# Designing a minibinder against a bacterial winged helix regulator

Our target is a bacterial two-component transcriptional regulator of the winged helix family.

Here is the target's sequence: MGEKRSPRVLVIEDDIELCKVLRTLLEQSGFRVDVAYDGETGLALLRKNHPAVAMIDIVLPRLNGLEIIAEIIRMVPEERPKILVLTGVASDSGITDQQWCEKLNVDAYISKPADPKHIVEVVNQLLA

And here is the 88-residue minibinder we start from: QSLEELIERLMRRYIRERGRRYGRDIRPYYRVIRILVMPRVRQEKEMSEEDIEERLEELFEFLDKVLREIERRRRRRGERYEEYEEED

Computed backbone of the complex, before any changes:
């Protein structure tokens, strides 16, 4: 393999300030970062750039995060990113982190509010 | 084959019951439900039809909880899904 490129992380999150912090920290950790502020842009970047990790907030404008996860599950295994769900949906729902991972077939789950440094640590763990 | 027919029958029932109950058309979510449910069932090789039906009902109940939470959060934020088909 003549070209080793830094892994790409796609961040799909409508909180602009969180995205800025995540981009900075992820880039400092050696990742290439794409950011989408809505689900439709996120899905387009997912298909275009084939990230190694997709970080997805479930509650998004236009196309919700469940639809994006569904598209990822349909991808061939070789192109499928690791999926990190970041959302504030779960705390009052009775749905556990393990249930989220198992039911949605995702690789990791983080409830908001969350420390951006912890989010980056989880991204590193998904790629280890 | 017959597994796929069973799944489609249960999907149609789920969509019909949920659409009537909420006074909303949930047909736009059909693609999401189908995509999330079908691959999981296909991965399970040695299930009876009764086990498959039970598993699908669990997945539908789980998905219903998720969709309700998404809708609750959108109402608190003042957002709604525009551009899907709406029925009065």
């Amino acid at each position: 393999m003549g070209e080793k490129r830094s892994p790409r992380v796609l961040v799909i999150e409508d909180d602009i300030e969180l995205c800025k912090v995540l981009r900075t920290l992820l880039e400092q950790s050696g990742f290439r970062v794409d950011v989408a502020y809505d689900g439709e842009t996120g899905l387009a970047l997912l298909r275009k750039n084939h990230p190694a990790v997709a970080m997805i907030d479930i509650v998004l404008p236009r196309l919700n995060g469940l639809e994006i996860i569904a598209e990822i599950i349909r991808m061939v295994p070789e192109e499928r990113p690791k999926i990190l769900v970041l959302t504030g949906v779960a705390s009052d729902s009775g749905i556990t982190d393990q249930q989220w991972c198992e039911k949605l077939n995702v690789d990791a789950y983080i409830s908001k509010p969350a420390d951006p440094k912890h989010i980056v640590e989880v991204v590193n763990q998904l790629l280890a | 084959q017959s597994l796929e027919e069973l799944i489609e029958r249960l999907m149609r029932r789920y969509i019909r019951e949920r659409g009537r109950r909420y006074g909303r058309d949930i047909r736009p979510y059909y693609r999401v439900i189908r995509i999330l449910v079908m691959p999981r069932v296909r991965q399970e090789k040695e299930m009876s039809e009764e086990d498959i039906e039970e598993r699908l009902e669990e997945l539908f109940e789980f998905l219903d909880k998720v969709l309700r939470e998404i809708e609750r959060r959108r109402r608190r934020r003042g957002e709604r899904y525009e551009e899907y088909e709406e029925e009065d």

Every structure and every effect on binding here is computed, not measured.

## Y84K

Upon the substitution Y84K, the complex with the target is predicted to form about as readily as with the starting design. Position 84 lies in a loop of the binder. With either tyrosine or lysine there, the binder cannot be placed reliably on the target, so we have no contacts to interpret. The starting design remains the current lead.

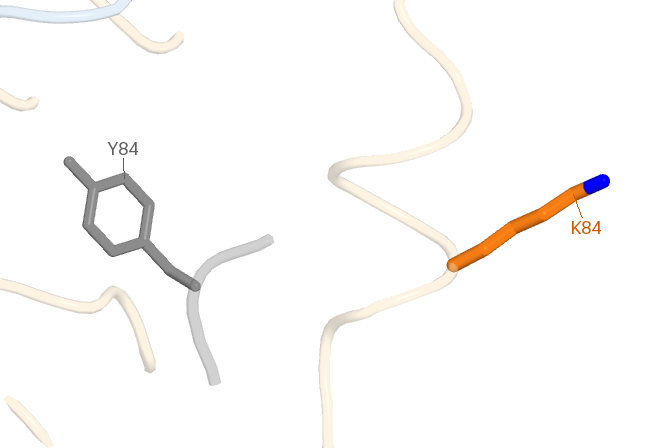
Y84K, with the old binder laid onto the new pose and no target residue near enough to draw; close-ups show old side chains in gray, new ones in orange and target residues in blue. Only one of the repeated predictions is pictured each time, with dashes for its possible hydrogen bonds; some don't hold up in repeat predictions, and the text doesn't count them.

## Y29M, F62H and E69I

The Y29M, F62H, E69I mutant is expected to bind the target less avidly than the current lead. Binder helix 2 loses an aromatic ring, while helix 3 gets a more polar ring and loses a negative charge. Neither design has a dependable pose, so contacts can't tell us which substitution hurts. We keep none of them.

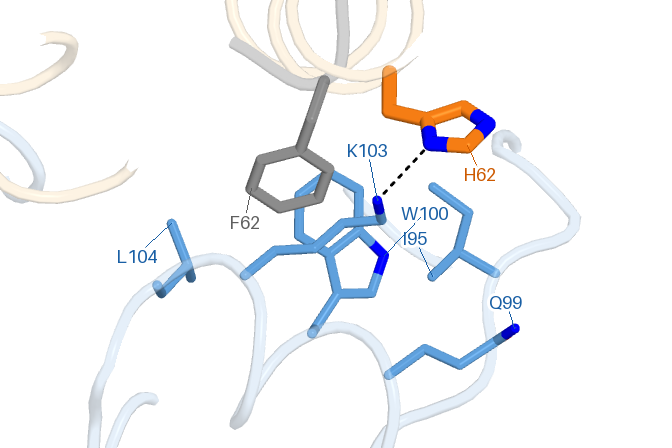
F62H, shown with target I95, Q99, W100, K103 and L104.

## I35V, E69D and R74V

Together, I35V, E69D and R74V leave the modelled binding neither tighter nor looser than the current lead's. All three shorten a binder side chain, the first in helix 2 and the others in helix 3. Where the binder sits is still uncertain, and we stay with the starting design.

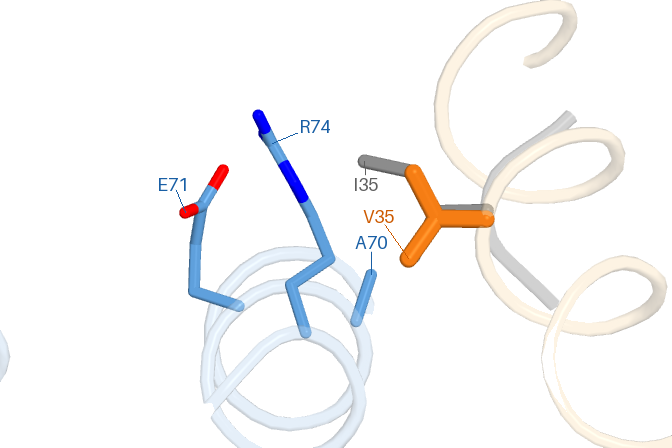
I35V, shown with target A70, E71 and R74.

## I35D, V66D and E69K

Introduce I35D, V66D and E69K, and what you get is a decline in predicted binding. Two hydrophobic residues in the binder's helices become aspartate, and position 69 reverses its charge. Aspartate is a poor helix former and costly to bury, which may matter, but we have no trustworthy contacts to check that against. We drop this candidate.

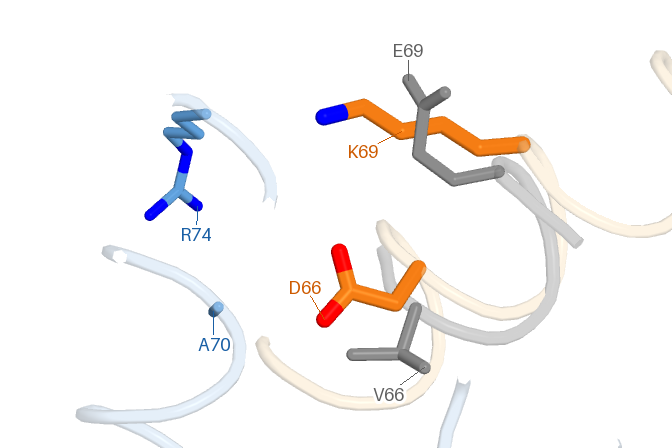
V66D and E69K with target A70 and R74, the old binder laid onto the new pose.

## I70Y

With I70Y, the computed complex forms about as readily as the current lead's. A branched aliphatic side chain in binder helix 3 becomes a larger aromatic one. Neither version settles into a clear position on the target, and the lead is unchanged.

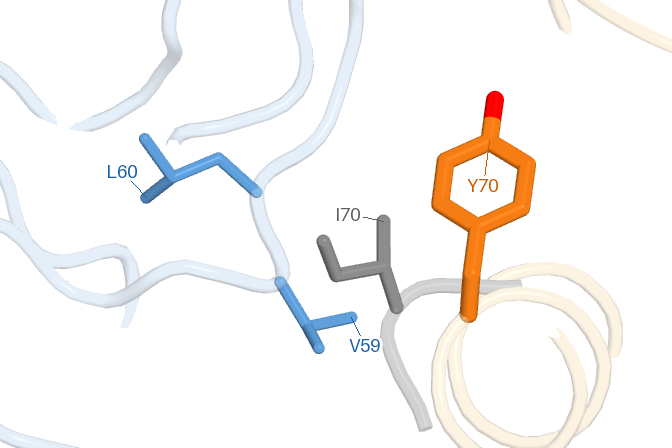
I70Y with target V59 and L60, the old binder superimposed on the new pose.

## R40E, L59V, E69S and R74T

The candidate carrying R40E, L59V, E69S and R74T is expected to bind much as the current lead does. It reverses a charge in binder helix 2 and shrinks three side chains in helix 3. The docking stays too uncertain to read, and we carry nothing forward.

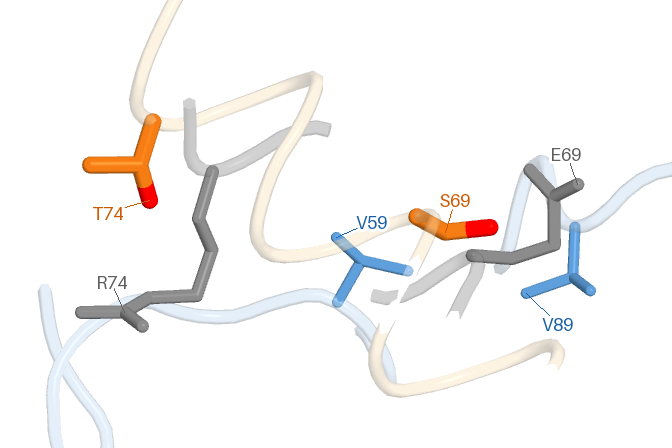
E69S and R74T with target V59 and V89, the old binder laid onto the new pose.

## I35T, P39S, Q43R and L59F

I35T, P39S, Q43R and L59F are predicted to make a tighter binder than the current lead, and now we have a pose we can read. Follow binder helix 2. T35 rests against target A70, I73 and R74, and hydrogen bonds to that arginine. A turn along, S39 touches target I73 and hydrogen bonds to target N105. Another turn along, R43 lies against the same asparagine and hydrogen bonds to it too. In binder helix 3, F59 only grazes target K103.

Small hydroxyl side chains plausibly suit this surface, where hydrophobic residues sit beside polar ones, and removing a proline may regularize the helix. But the four substitutions arrive together, so we can't credit any one. This candidate becomes the current lead.

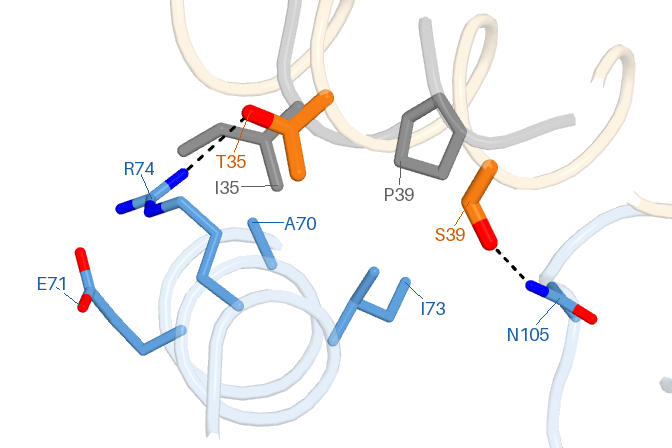
I35T and P39S, shown with target A70, E71, I73, R74 and N105.

## I70Y, revisited

Upon I70Y in this new background, the complex is predicted to form about as readily as before. Isoleucine and tyrosine both lean on target V59. Elsewhere, binder Y29, V32 and F59 pick up contacts with target N64, A70 and L104, respectively, with no net benefit. So extra contacts need not mean a better design. We keep I70.

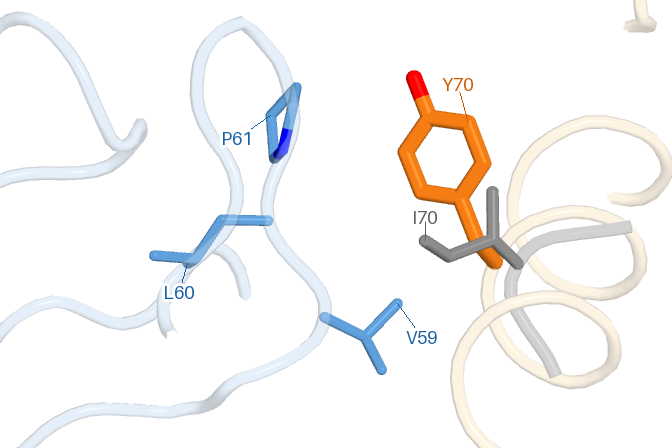
I70Y, shown with target V59, L60 and P61.

## L36K, K65D and I70M

The L36K, K65D, I70M mutant is expected to bind far less avidly than the current lead. In the lead, binder L36 sits against target A70, binder K65 brushes target V89, S93, I95 and W100, and binder I70 meets target V59. The mutant no longer has a reliable pose. Pushing a charged lysine into a hydrophobic contact is a reasonable suspect, though the other two substitutions could contribute. The lead stands.

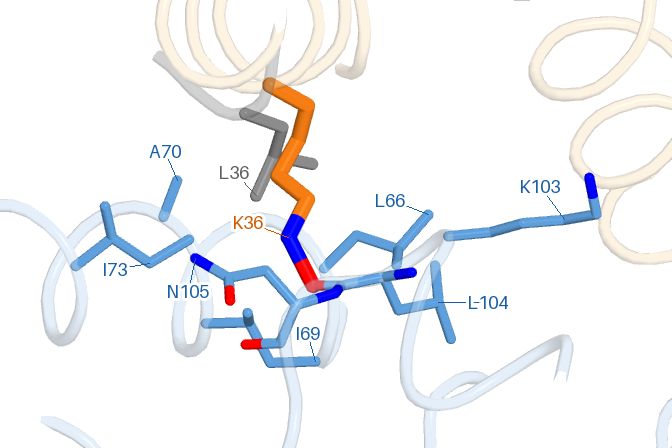
L36K, shown with target L66, I69, A70, I73, K103, L104 and N105.

## L36I

L36I makes the modelled binding neither tighter nor looser than the current lead's. The leucine in binder helix 2 touches target A70, whereas isoleucine meets target I69 and L104. One hydrophobic contact is traded for another, which suggests this patch accepts either shape. We stay with leucine.

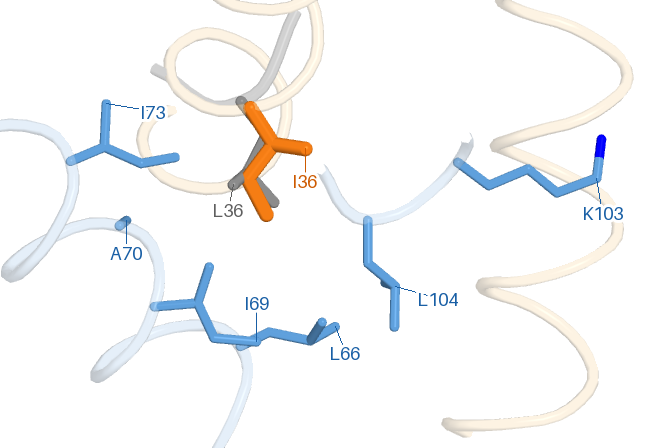
L36I, shown with target L66, I69, A70, I73, K103 and L104.

## M38A

Introduce M38A, and you get an improvement in predicted binding. Yet neither methionine nor alanine at this helix 2 position makes a lasting contact with the target. What changes is the pose. Binder V66 gains target L66, and binder I70 leaves target V59 for N64 and L66, while binder T35 loses its hydrogen bond to target R74.

The effect therefore looks indirect: perhaps the small, helix-friendly alanine lets the binder seat itself better around target L66. We adopt M38A into the current lead.

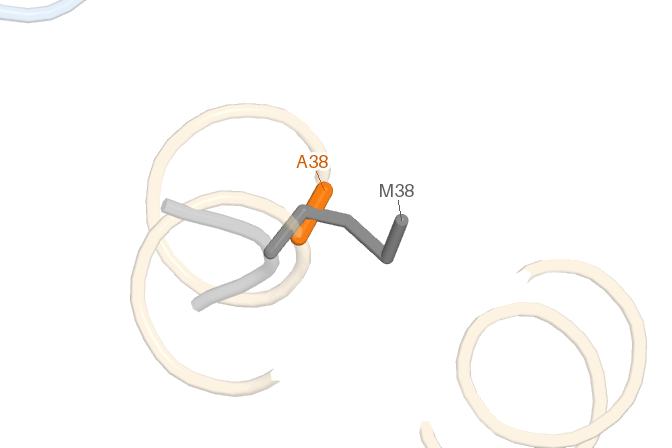
M38A, with no target residue close enough to be drawn.

## L36I, R43V and R73E

Upon L36I, R43V and R73E, the complex is predicted to form less readily than the current lead's. Binder position 36 keeps its contact with target L104. Binder R43 touches target N105 and hydrogen bonds to the backbone of target E102, and valine does neither. In helix 3, binder R73 touches target V59 and G88, hydrogen bonds to that glycine's backbone and forms a salt bridge with target D92. Glutamate retains only the V59 contact.

The pose shifts as well, with binder R77 gaining a salt bridge to target D57 and binder R72 losing one to target D92. Since L36I alone is neutral in the earlier lead, the two lost arginines are the likelier cause. We discard this candidate.

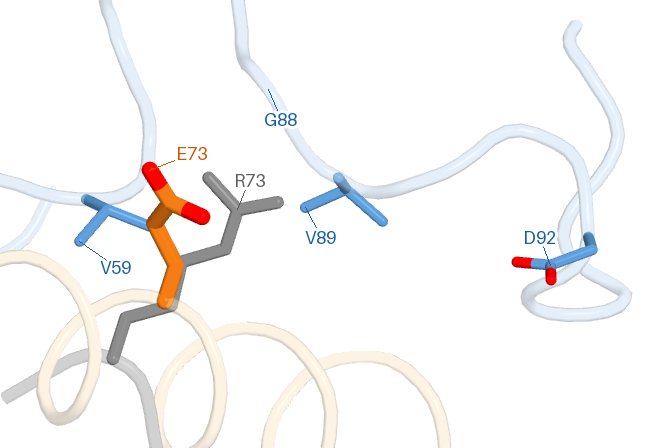
R73E, shown with target V59, G88, V89 and D92.

## V32T, R73K and D88Q

The V32T, R73K, D88Q mutant is expected to bind more avidly than the current lead. In binder helix 2, threonine keeps valine's contacts with target L66 and E67 and adds A70. Binder K73 still touches target V59 and hydrogen bonds to the backbone of target G88, though it lacks arginine's salt bridge to target D92. Binder position 88, in a loop, has no consistent partner either way.

Elsewhere, binder T35 regains its hydrogen bond to target R74, binder L36 reaches target A70, and binder K65 bonds to the backbone of target S93. Binder R72 also loses its bridge to target D92, so those bridges seem dispensable. We can't separate the three substitutions, and all enter the current lead.

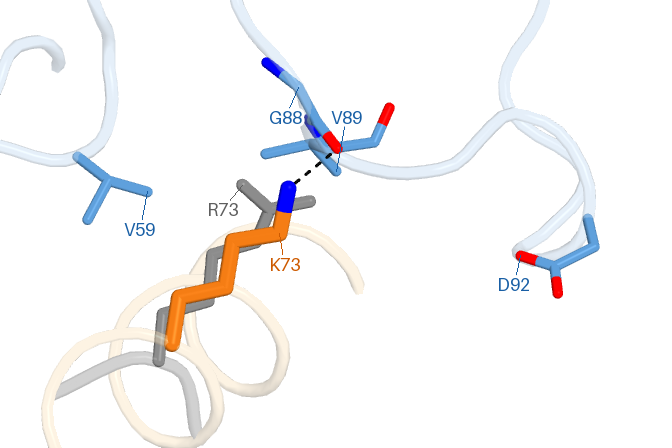
R73K, shown with target V59, G88, V89 and D92.

## R31E, R40E, K73V and Y81R

R31E, R40E, K73V and Y81R are predicted to make a far looser binder than the current lead. You might expect otherwise from the charges. Binder R31 sits near target R74, and glutamate removes that repulsion, though it finds no regular partner. Binder R40 sits near target K103, and glutamate turns that repulsion into a salt bridge.

But position 40 gives up a salt bridge and a backbone hydrogen bond with target E102. Binder V73 keeps target V59 but loses the bond to target G88, and the contacts of binder K65 with target S93 and binder L67 with target L66 go too. Loop position 81 stays off the interface. The losses may outweigh the better charge pairing, although we can't blame a single substitution. We keep the lead.

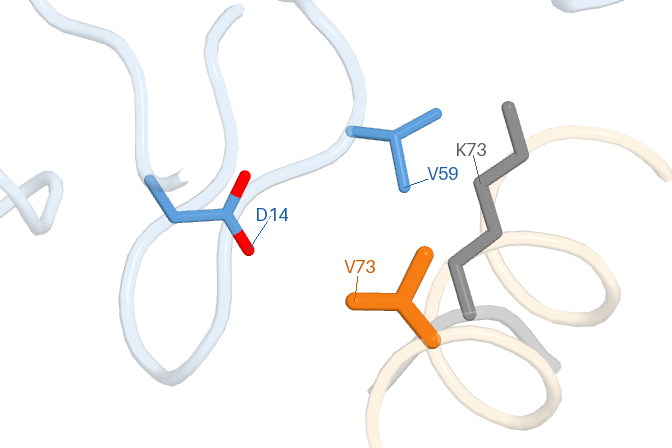
K73V with target D14 and V59, the old binder superimposed on the new pose.

## F62E

Introduce F62E, and what you get is a steep decline in predicted binding. The phenylalanine, in binder helix 3, nestles among target I95, W100, K103 and L104. With glutamate, the binder has no well-defined placement. This is a single substitution, and the likely explanation is that a carboxylate is costly to bury in such a hydrophobic pocket. We set it aside.

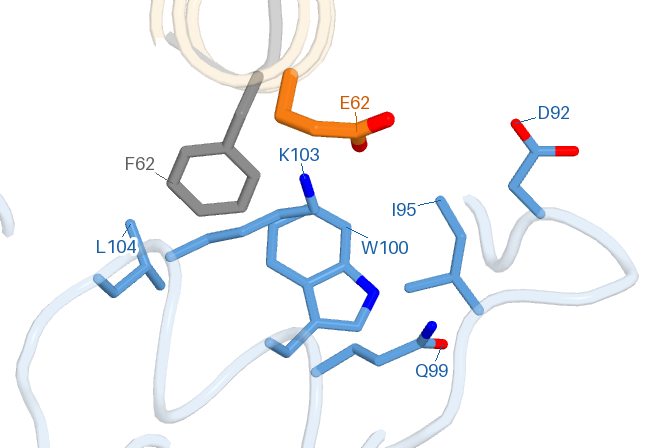
F62E, shown with target D92, I95, Q99, W100, K103 and L104.

## F62M

Upon F62M, the computed complex forms more readily than the current lead's. Methionine gives up the ring's contact with target I95 but keeps W100, K103 and L104. Binder Y29 now meets target E67, and binder L63 replaces binder L67 against target L66. Binder K65 switches from the backbone of target S93 to its side chain, and binder R40 loses its hydrogen bond to target E102.

Recall that glutamate fares badly here, and that histidine appears in a candidate with weaker predicted binding. The pocket seems to prefer a hydrophobic side chain, and a flexible one may fit better than a rigid ring. F62M joins the current lead.

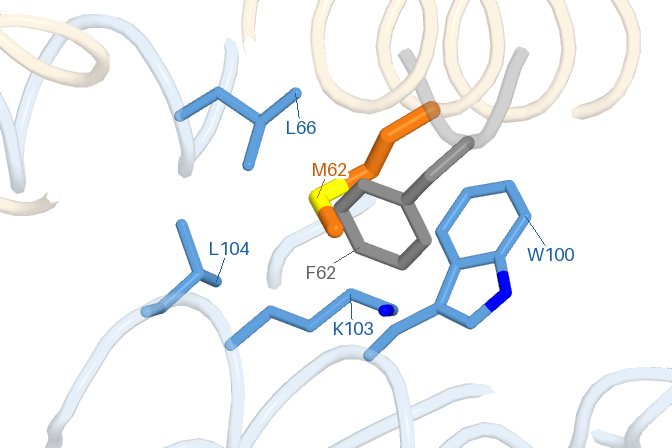
F62M with target L66, W100, K103 and L104, the old binder laid onto the new pose.

## T32W

The T32W mutant is expected to bind far less avidly than the current lead. The threonine in binder helix 2 fits against target L66, E67 and A70, and with tryptophan the pose becomes uncertain. Valine and threonine, similar in size, are both accommodated, so the large indole probably has no room. We keep threonine.

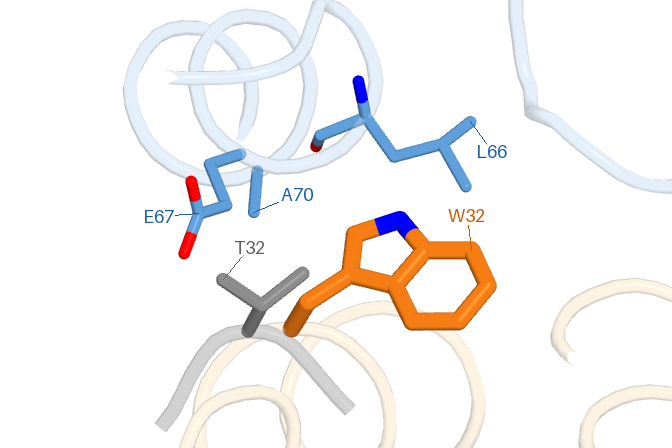
T32W, shown with target L66, E67 and A70.

## The resulting design

Our best design is the F62M candidate, which also carries V32T, I35T, M38A, P39S, Q43R, L59F, R73K and D88Q. It is predicted to bind far better than the starting design, and its interface is modelled with confidence.

Here is its sequence: QSLEELIERLMRRYIRERGRRYGRDIRPYYRTIRTLVASRVRREKEMSEEDIEERLEEFFEMLDKVLREIERKRRRRGERYEEYEEEQ

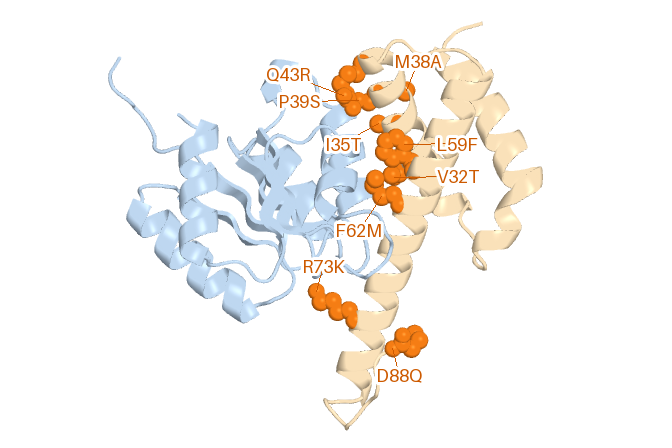
The whole final complex, with the target in pale blue, the binder in pale orange and the side chains that differ from the start as orange spheres.

## What this target wants from a binder

The predictions favor two binder helices covering a hydrophobic surface with a polar rim. On helix 2, they favor a compact residue at 32 against target L66, E67 and A70, and leucine or isoleucine at 36 near target A70 and L104. Binder T35 and S39 cover target I73, with T35 hydrogen bonding to target R74, and binder R43 meets target N105. Those three have support only as part of a group of substitutions. Alanine is favored over methionine at 38, despite making no lasting contact.

On helix 3, the clearest preference is for a hydrophobic residue at 62, with methionine the best of those tried, against target W100, K103 and L104. Binder L63 and V66 cover target L66, and binder I70, where tyrosine is also tolerated, meets target V59 and L60.

Around the rim of the final model, binder R31 pairs with target E71, binder E58 with target K103, and binder K73 and R77 with target D14, while binder K65 hydrogen bonds to target S93. None of these is tested on its own.

The predictions argue most directly against a bulky residue at binder position 32 and a negative charge at 62. On the weaker evidence of combined substitutions, they also disfavor lysine at 36 and stripping positive side chains from the binder's rim, even where a charge reversal looks attractive locally.